The target was apoptosis inhibitor 5, a vertebrate protein that helps cells resist programmed death. The site lay near the end of the sequence used here, which may cover only part of the protein: a mostly helical surface of hydrophobic side chains mixed with charged and polar ones.

Here is the target: MAATVEELYRNYGILADAKEDLSKHKEAYQVILDGVKGGPKEKRLAAQFIPKFFSSFPELADAAINAQLDLCEDEDVSIRRQAIKELPRFASGENLPRVADILTQLLQTDDSAEFNQVNTALISIFKIDAKGTLGGLFSQILQGEDVVRERAIKFLSSKLKTMPEDIMTKEALDCINCFFLRGVLCDFIGV

And here is the starting design, a helical minibinder of 64 residues: MKEIIEILKYLIDKNPERFADAFIETMEEPIKFVGGDEEFRKKVREYFTEHKDDVVEMFKELLQ

Predicted complex (target, then binder):
């Protein structure tokens, strides 16, 4: 169900005014998610409103991420850039590997500004949770399309050495060692 | 291929002992390799630490 600009602002106002009662206004957030089905004006508002209240509606996390992903794949480059810019705000807890997987898939873009935004977003969530981000990257390296795989590998080869030791912890190194060796050795031994 | 070798060099240089442990664990799972006593593990860690260039060359051959 599509929402109009007027409906998006009305429901944004409900959420912005709710304070400690925010989680009780699930229906207002659902209207905001419907903005991704509207025209360009609605999509631009949705791209900003969906991330702002995301943390308050964990039961709608999948729906919200799906809605933002639709905007990340919009035909309008200005809408895509706005939506991609906000993706790190979805990268909390168990959602972070999925956001990393989405960002990794978006590396296939032909737009240089969009590509830079995707790289910046990947770096930012890498610094939040290296293990989760590596999971998303290796999902595409092991099972993704050729273009995405190639670009994910290039991202890692260029960025790993720039990450300080408080980001590249022993746990993160164990994770990337495991993913890397499984990819290399299983392909050569057990493919 | 160049990028994969860069990642490999990074992982070995960063912490060769943990890379060696991951290598052993990877070999144990898919081929049921039974070589996990502490003395064997120590020797693998020492080799990966002291012979990094040889280890890189070995993986280069596997990747081709």
């Amino acid at each position: 169900m599509a929402a109009t600009v007027e409906e998006l602002y009305r429901n944004y106002g409900i959420l912005a005014d709710a304070k400690e009662d925010l989680s009780k206004h699930k229906e207002a957030y659902q209207v905001i998610l419907d903005g991704v089905k509207g025209g360009p004006k609605e999509k631009r508002l949705a791209a900003q409103f969906i991330p702002k209240f995301f943390s308050s509606f964990p039961e709608l996390a999948d729906a919200a991420i799906n809605a933002q992903l639709d905007l990340c794949e919009d035909e309008d480059v200005s809408i895509r850039r706005q939506a991609i810019k906000e993706l790190p705000r979805f990268a909390s807890g168990e959602n972070l590997p999925r956001v990393a997987d989405i960002l990794t898939q978006l590396l296939q873009t032909d737009d240089s500004a969009e590509f830079n935004q995707v790289n910046t977003a990947l770096i930012s969530i890498f610094k939040i949770d290296a293990k989760g981000t590596l999971g998303g990257l290796f999902s595409q390296i092991l099972q993704g399309e050729d273009v995405v795989r190639e670009r994910a590998i290039k991202f890692l080869s260029s960025k790993l050495k720039t990450m300080p030791e408080d980001i590249m912890t022993k746990e993160a190194l164990d994770c990337i060692n495991c993913f890397f060796l499984r990819g290399v050795l299983c392909d050569f031994i057990g493919v | 291929m160049k990028e994969i070798i860069e990642i490999l060099k990074y992982l070995i240089d960063k912490n060769p002992e943990r890379f060696a442990d991951a290598f052993i664990e990877t070999m144990e799972e898919p081929i049921k390799f039974v070589g996990g006593d502490e003395e064997f593990r120590k020797k693998v860690r020492e080799y990966f630490t002291e012979h990094k260039d040889d280890v890189v060359e070995m993986f280069k051959e596997l990747l081709q």

Every structure here was predicted, and every verdict on binding was computed from those modelled interfaces, with nothing measured. Each mutant was made from the current lead, the best design so far, and compared with it.

## Mutant 1: L8Y

We began with L8Y, in the binder's first helix, and it was predicted to bind far worse. Leu8 had rested against the target's Phe180, whereas the mutant could not be placed reliably. Tyrosine may have been too bulky or polar for that spot.

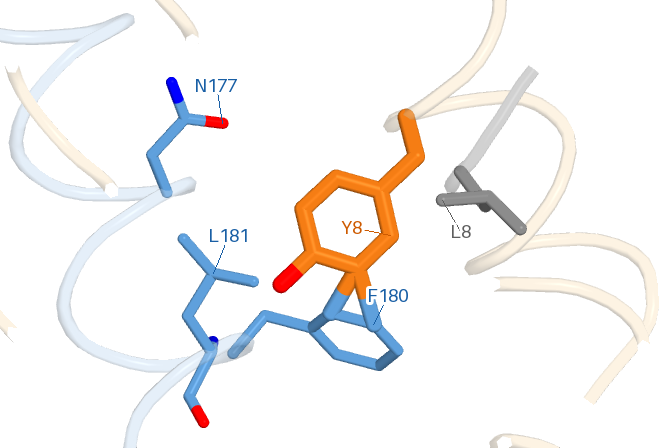
L8Y, with the old side chain in gray, the new one in orange, and target residues Asn177, Phe180 and Leu181 in blue. Only one of the repeated predictions is pictured each time, with dashes for its possible hydrogen bonds; a bond that most other predictions lack is treated as absent in the text.

## Mutant 2: F19L

With F19L, in helix 2, predicted binding was much worse. Phe19 had lain against the target's Asn177 and Leu181. No dependable arrangement emerged with leucine, which perhaps could not cover the same surface as the ring.

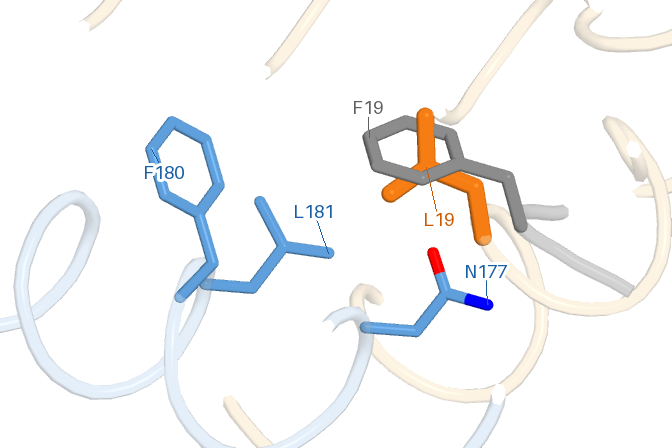
F19L beside target residues Asn177, Phe180 and Leu181.

## Mutant 3: E3D+Y10W+L11S

Three swaps in helix 1, E3D+Y10W+L11S, made modelled binding worse. On the target, Glu3 had touched Lys154 and Ser157, Tyr10 had met Leu160 and Lys161, and Leu11 had covered Ile176 and Phe180. Serine plausibly gave up hydrophobic contact, but the complex was uncertain and no single swap could be blamed.

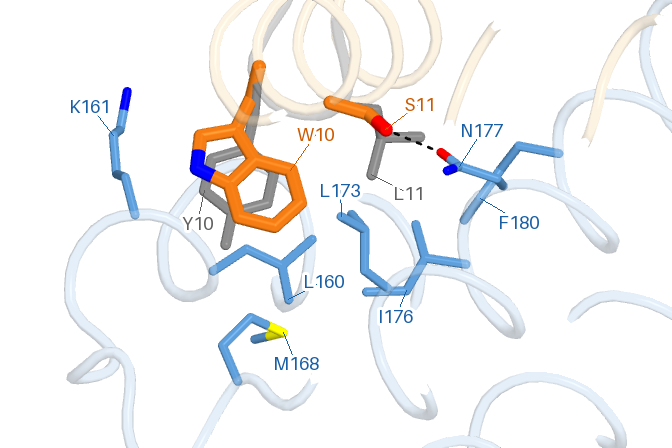
Y10W and L11S with target residues including Leu160, Lys161, Ile176 and Phe180.

## Mutant 4: N15D

N15D, in the loop after helix 1, was predicted to bind worse. Asn15 had only grazed the target's Leu173, and the position of the charged aspartate was unresolved, so the contacts did not explain this result.

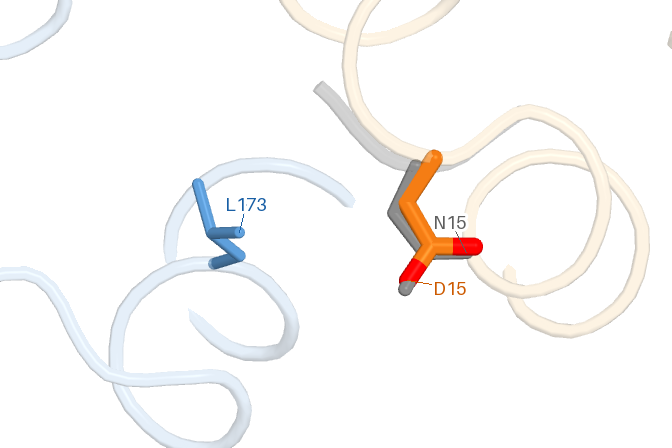
N15D next to the target's Leu173.

## Mutant 5: E3D+L11S+F23Y

For E3D+L11S+F23Y, the prediction was worse binding, with no trustworthy pose. Besides altering helix 1, this put a hydroxyl on the binder's Phe23, which had sat against the target's Leu181 and Leu185. Added polarity at hydrophobic contacts was a possible cause.

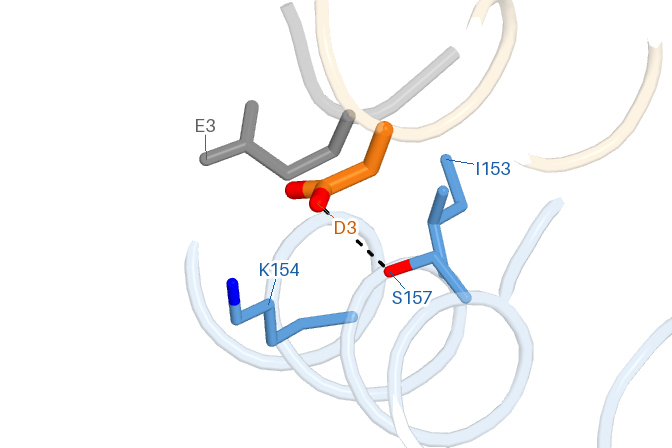
E3D with target residues Ile153, Lys154 and Ser157.

## Mutant 6: E29D

Shortening an acid in helix 2, E29D, worsened predicted binding. Glu29 had formed a salt bridge with the target's Arg182. Aspartate kept the charge but may have lacked the reach, though the model was too uncertain to show it.

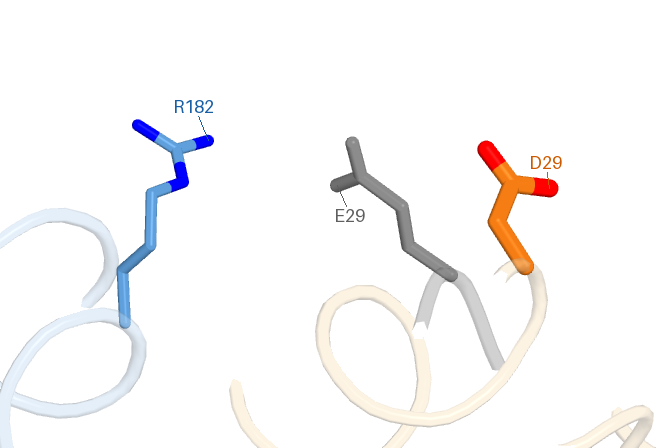
E29D and the target's Arg182.

## Mutant 7: E3A

E3A was predicted to bind far worse. Glu3 had leaned on the target's Lys154 and Ser157, and the mutant found no convincing fit. A methyl group presumably offered little to those polar neighbours.

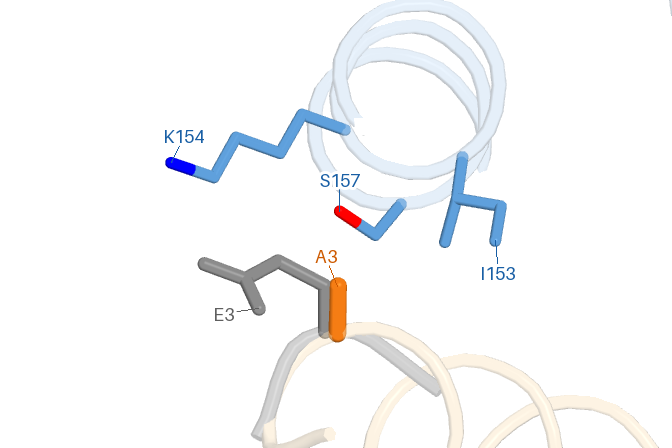
E3A near target residues Ile153, Lys154 and Ser157.

## Mutant 8: F23H

Next came F23H, with much worse computed binding and no reliable placement. The target's Leu181 and Leu185 had given Phe23 an oily surface, which probably suited the smaller, polar histidine ring poorly.

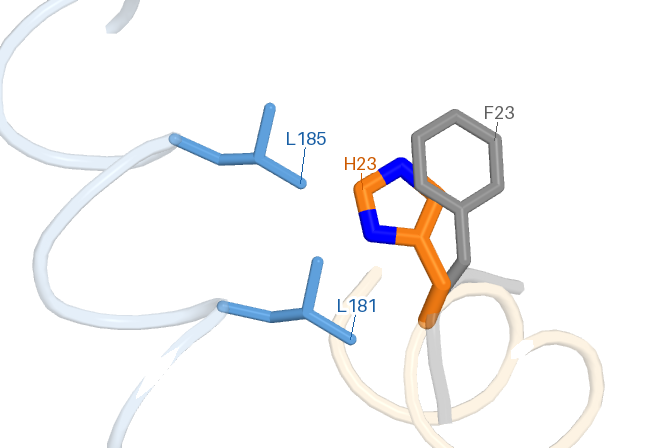
F23H laid onto the earlier design's pose, with target residues Leu181 and Leu185.

## Mutant 9: F59Y

In helix 4, F59Y left the design predicted to bind far worse. Phe59 had nestled against the target's Leu181, Val184 and Leu185. The new geometry was doubtful, but burying a hydroxyl among side chains that cannot hydrogen-bond would likely be costly.

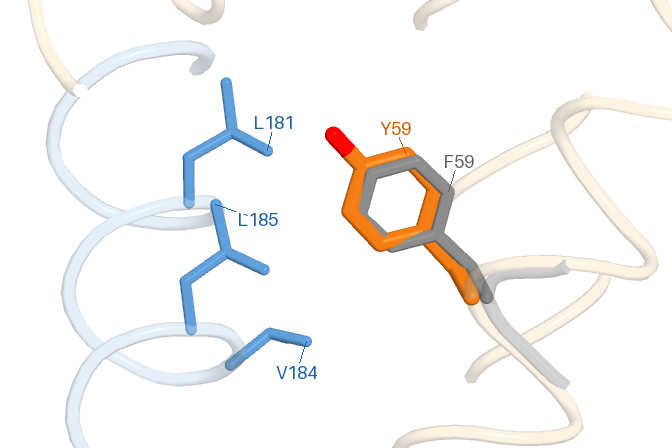
F59Y overlaid on the earlier pose, with target residues Leu181, Val184 and Leu185.

## Mutant 10: I7A+L62I+L63I

Modelled binding was far worse for I7A+L62I+L63I. Ile7 had met the target's Leu156, Ser157 and Phe180, while Leu62 and Leu63 had touched its Phe188 and Val184, respectively. Lost bulk in helix 1 or altered branching in helix 4 could have mattered, and there was no clear pose to consult.

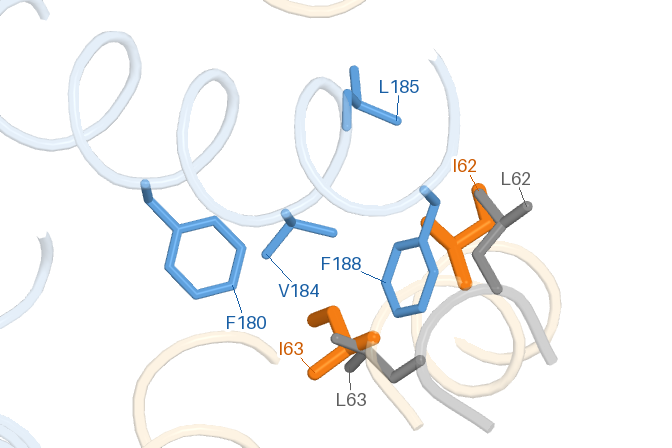
L62I and L63I superposed on the earlier pose, with target residues Phe180, Val184, Leu185 and Phe188.

## Mutant 11: A22K

A22K, in helix 2, was predicted to bind worse. The small Ala22 had fitted against the target's Asn177. A long, charged lysine may have crowded that spot, although its placement remained unsettled.

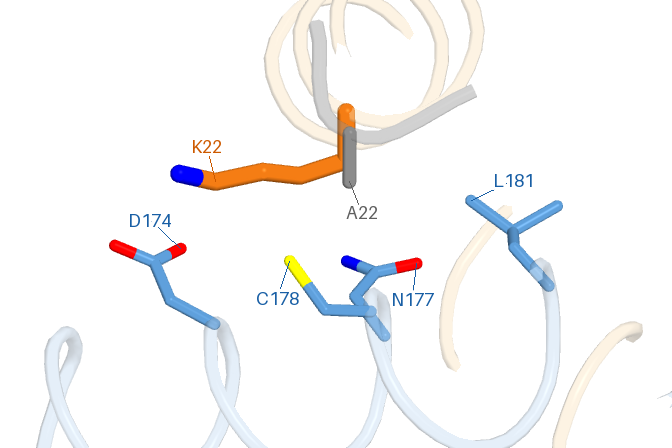
A22K among target residues Asp174, Asn177, Cys178 and Leu181.

## Mutant 12: L63Y

L63Y gave much worse predicted binding, so the starting design was still the current lead. Leu63 had touched the target's Val184. The mutant yielded no credible complex, perhaps because the larger ring fitted badly there.

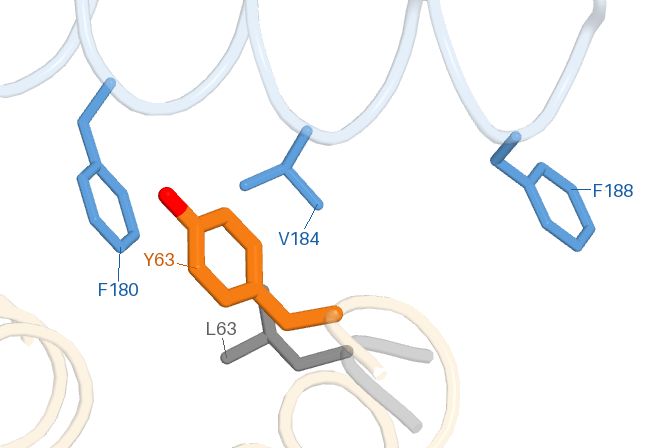
L63Y with target residues Phe180, Val184 and Phe188.

## Mutant 13: E3D+N15D+P30Q

E3D+N15D+P30Q was predicted to bind far better, and it became the current lead. Asp3 now touched the target's Ile153 instead of Lys154 and Ser157, and Asp15 made no lasting contact. Gln30 reached the target's Ile189, where proline had had no steady partner.

Other contacts shifted too. The binder's Leu11 traded the target's Phe180 for Asn177, its Met27 gained Leu185, and its Leu62 and Leu63 left Phe188 and Val184. Proline disrupts helices, so removing it may have let helix 2 settle differently. N15D alone had fared worse, which made that reading tempting, but P30Q was never tried alone, and the credit belonged to the trio.

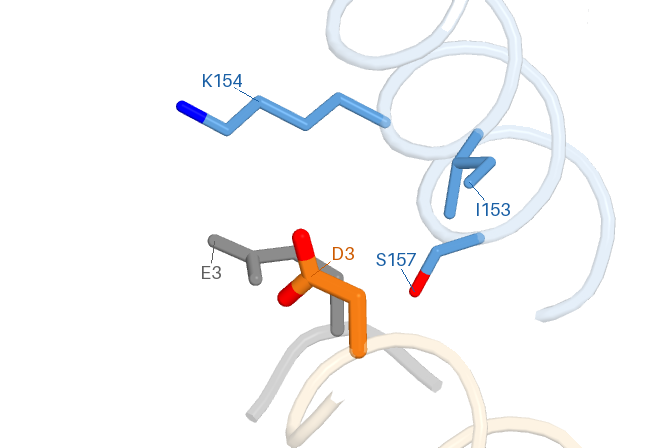
E3D alongside target residues Ile153, Lys154 and Ser157.

## Mutant 14: Y10W+L11I+V34A

On this new lead, Y10W+L11I+V34A made computed binding far worse. Tyr10 had touched the target's Leu160 and Lys161 and hydrogen-bonded to the Leu160 backbone. Leu11 had met the target's Leu160, Ile176 and Asn177, and Val34 its Ile189. Reshaping these contacts together may have spoiled the fit, but the uncertain model singled out no culprit.

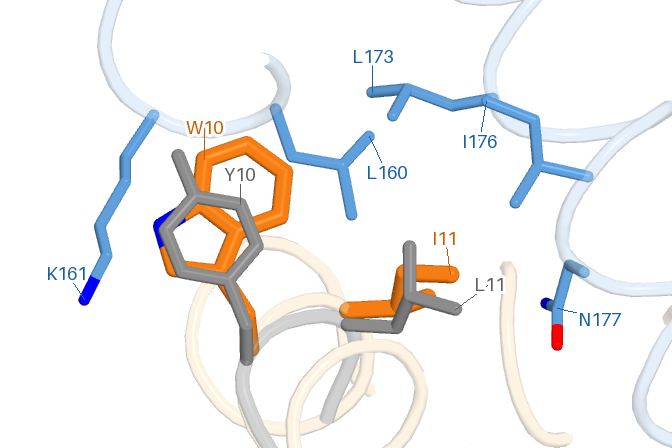
Y10W and L11I with target residues Leu160, Lys161, Leu173, Ile176 and Asn177.

## Mutant 15: R18K

With R18K, in helix 2, the design was predicted to bind much worse. Like arginine, lysine lay against the target's Lys170 and formed a salt bridge with Asp174. Farther along the helix, however, the binder's Phe23 and Thr26 both lost the target's Leu181, suggesting that the cost lay in looser packing there.

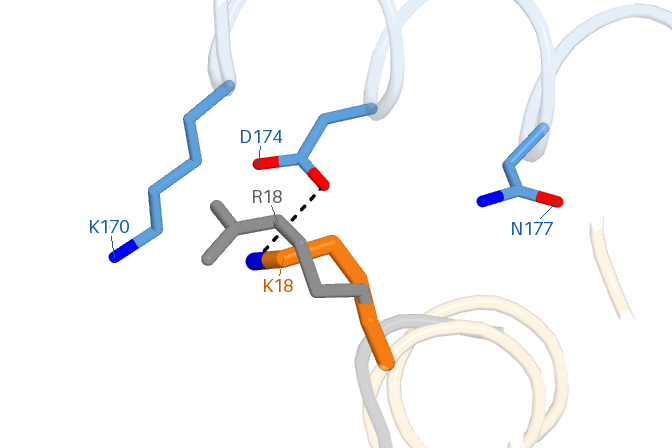
R18K near target residues Lys170, Asp174 and Asn177.

## Mutant 16: R18Q

R18Q brought better predicted binding and was carried forward. Arg18 had paired with the target's Asp174 while holding a positive charge close to its Lys170. Neutral glutamine gave up the salt bridge, stayed against Lys170 and hydrogen-bonded to its backbone, which apparently suited this spot better than either basic residue did.

Elsewhere, the binder's Lys14 regained a salt bridge with the target's Glu165, although its Glu25 came near the similarly charged Asp174.

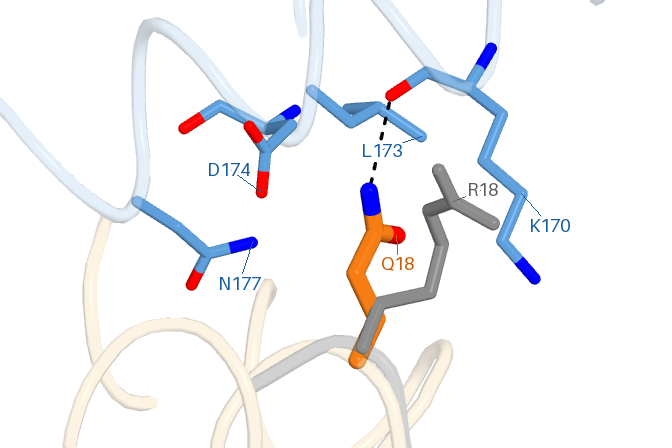
R18Q with target residues Lys170, Leu173, Asp174 and Asn177.

## Mutant 17: Y10W

Y10W by itself was predicted to bind better, and it joined the current lead. Tryptophan lost tyrosine's hydrogen bond to the target's Leu160 backbone, but stayed against Leu160 and Lys161 and extended to Met168 and Leu173. That broader hydrophobic cover probably outweighed the loss. The binder's Asp3 also gained a hydrogen bond to the target's Ser157, and its Ile7 moved from Leu160 to Leu156.

We had seen this swap in two losing combinations on earlier leads, so a group's outcome was a poor guide to this one member.

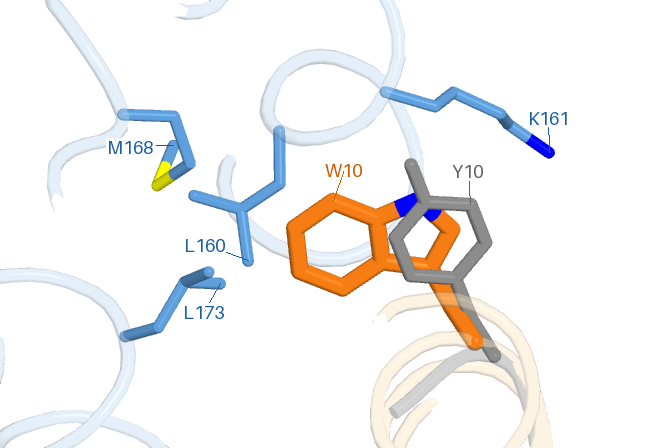
Y10W among target residues Leu160, Lys161, Met168 and Leu173.

## What the target wanted

The best design overall carried E3D+Y10W+N15D+R18Q+P30Q. It was predicted to bind far better than the start, with a confidently modelled interface.

Its sequence was: MKDIIEILKWLIDKDPEQFADAFIETMEEQIKFVGGDEEFRKKVREYFTEHKDDVVEMFKELLQ

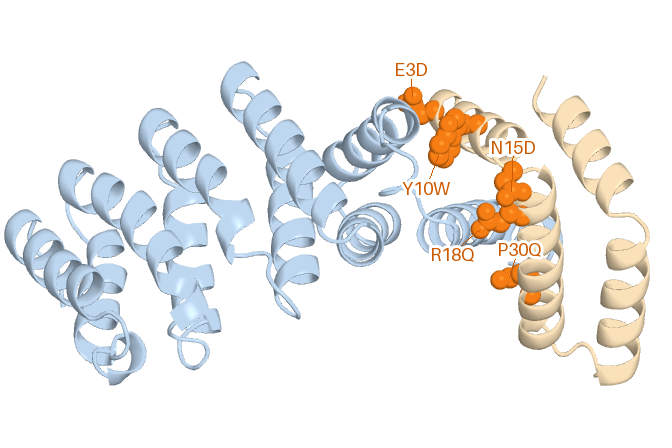
The whole final complex, with the target in pale blue, the binder in pale orange and the side chains changed from the start as orange spheres.

The predictions favored a closely fitted hydrophobic centre. From the binder's first helix, Ile4 and Ile7 covered the target's Phe180, Leu11 met Ile176, and the broad ring of Trp10 spanned Leu160, Met168 and Leu173. The binder's Phe19, Phe23, Thr26 and Phe59 gathered around the target's Leu181, with Met27 on neighbouring Leu185.

Around that centre, they favored matched polar partners. In the final model, the binder's Asp3, Lys14, Asp15 and Glu29 formed salt bridges with the target's Lys154, Glu165, Lys170 and Arg182, respectively. Neutral glutamine was preferred at binder position 18, and another at position 30 reached the target's Ile189, though the swaps at 3, 15 and 30 were supported only as a set.

As for what to avoid in the binder, the predictions argued against more polar rings at 23 and 59, tyrosine at 8 and 63, smaller side chains at 19 and 29, alanine at 3, and lysine at 18 or 22. They favored keeping the central phenylalanines intact and seeking gains around them.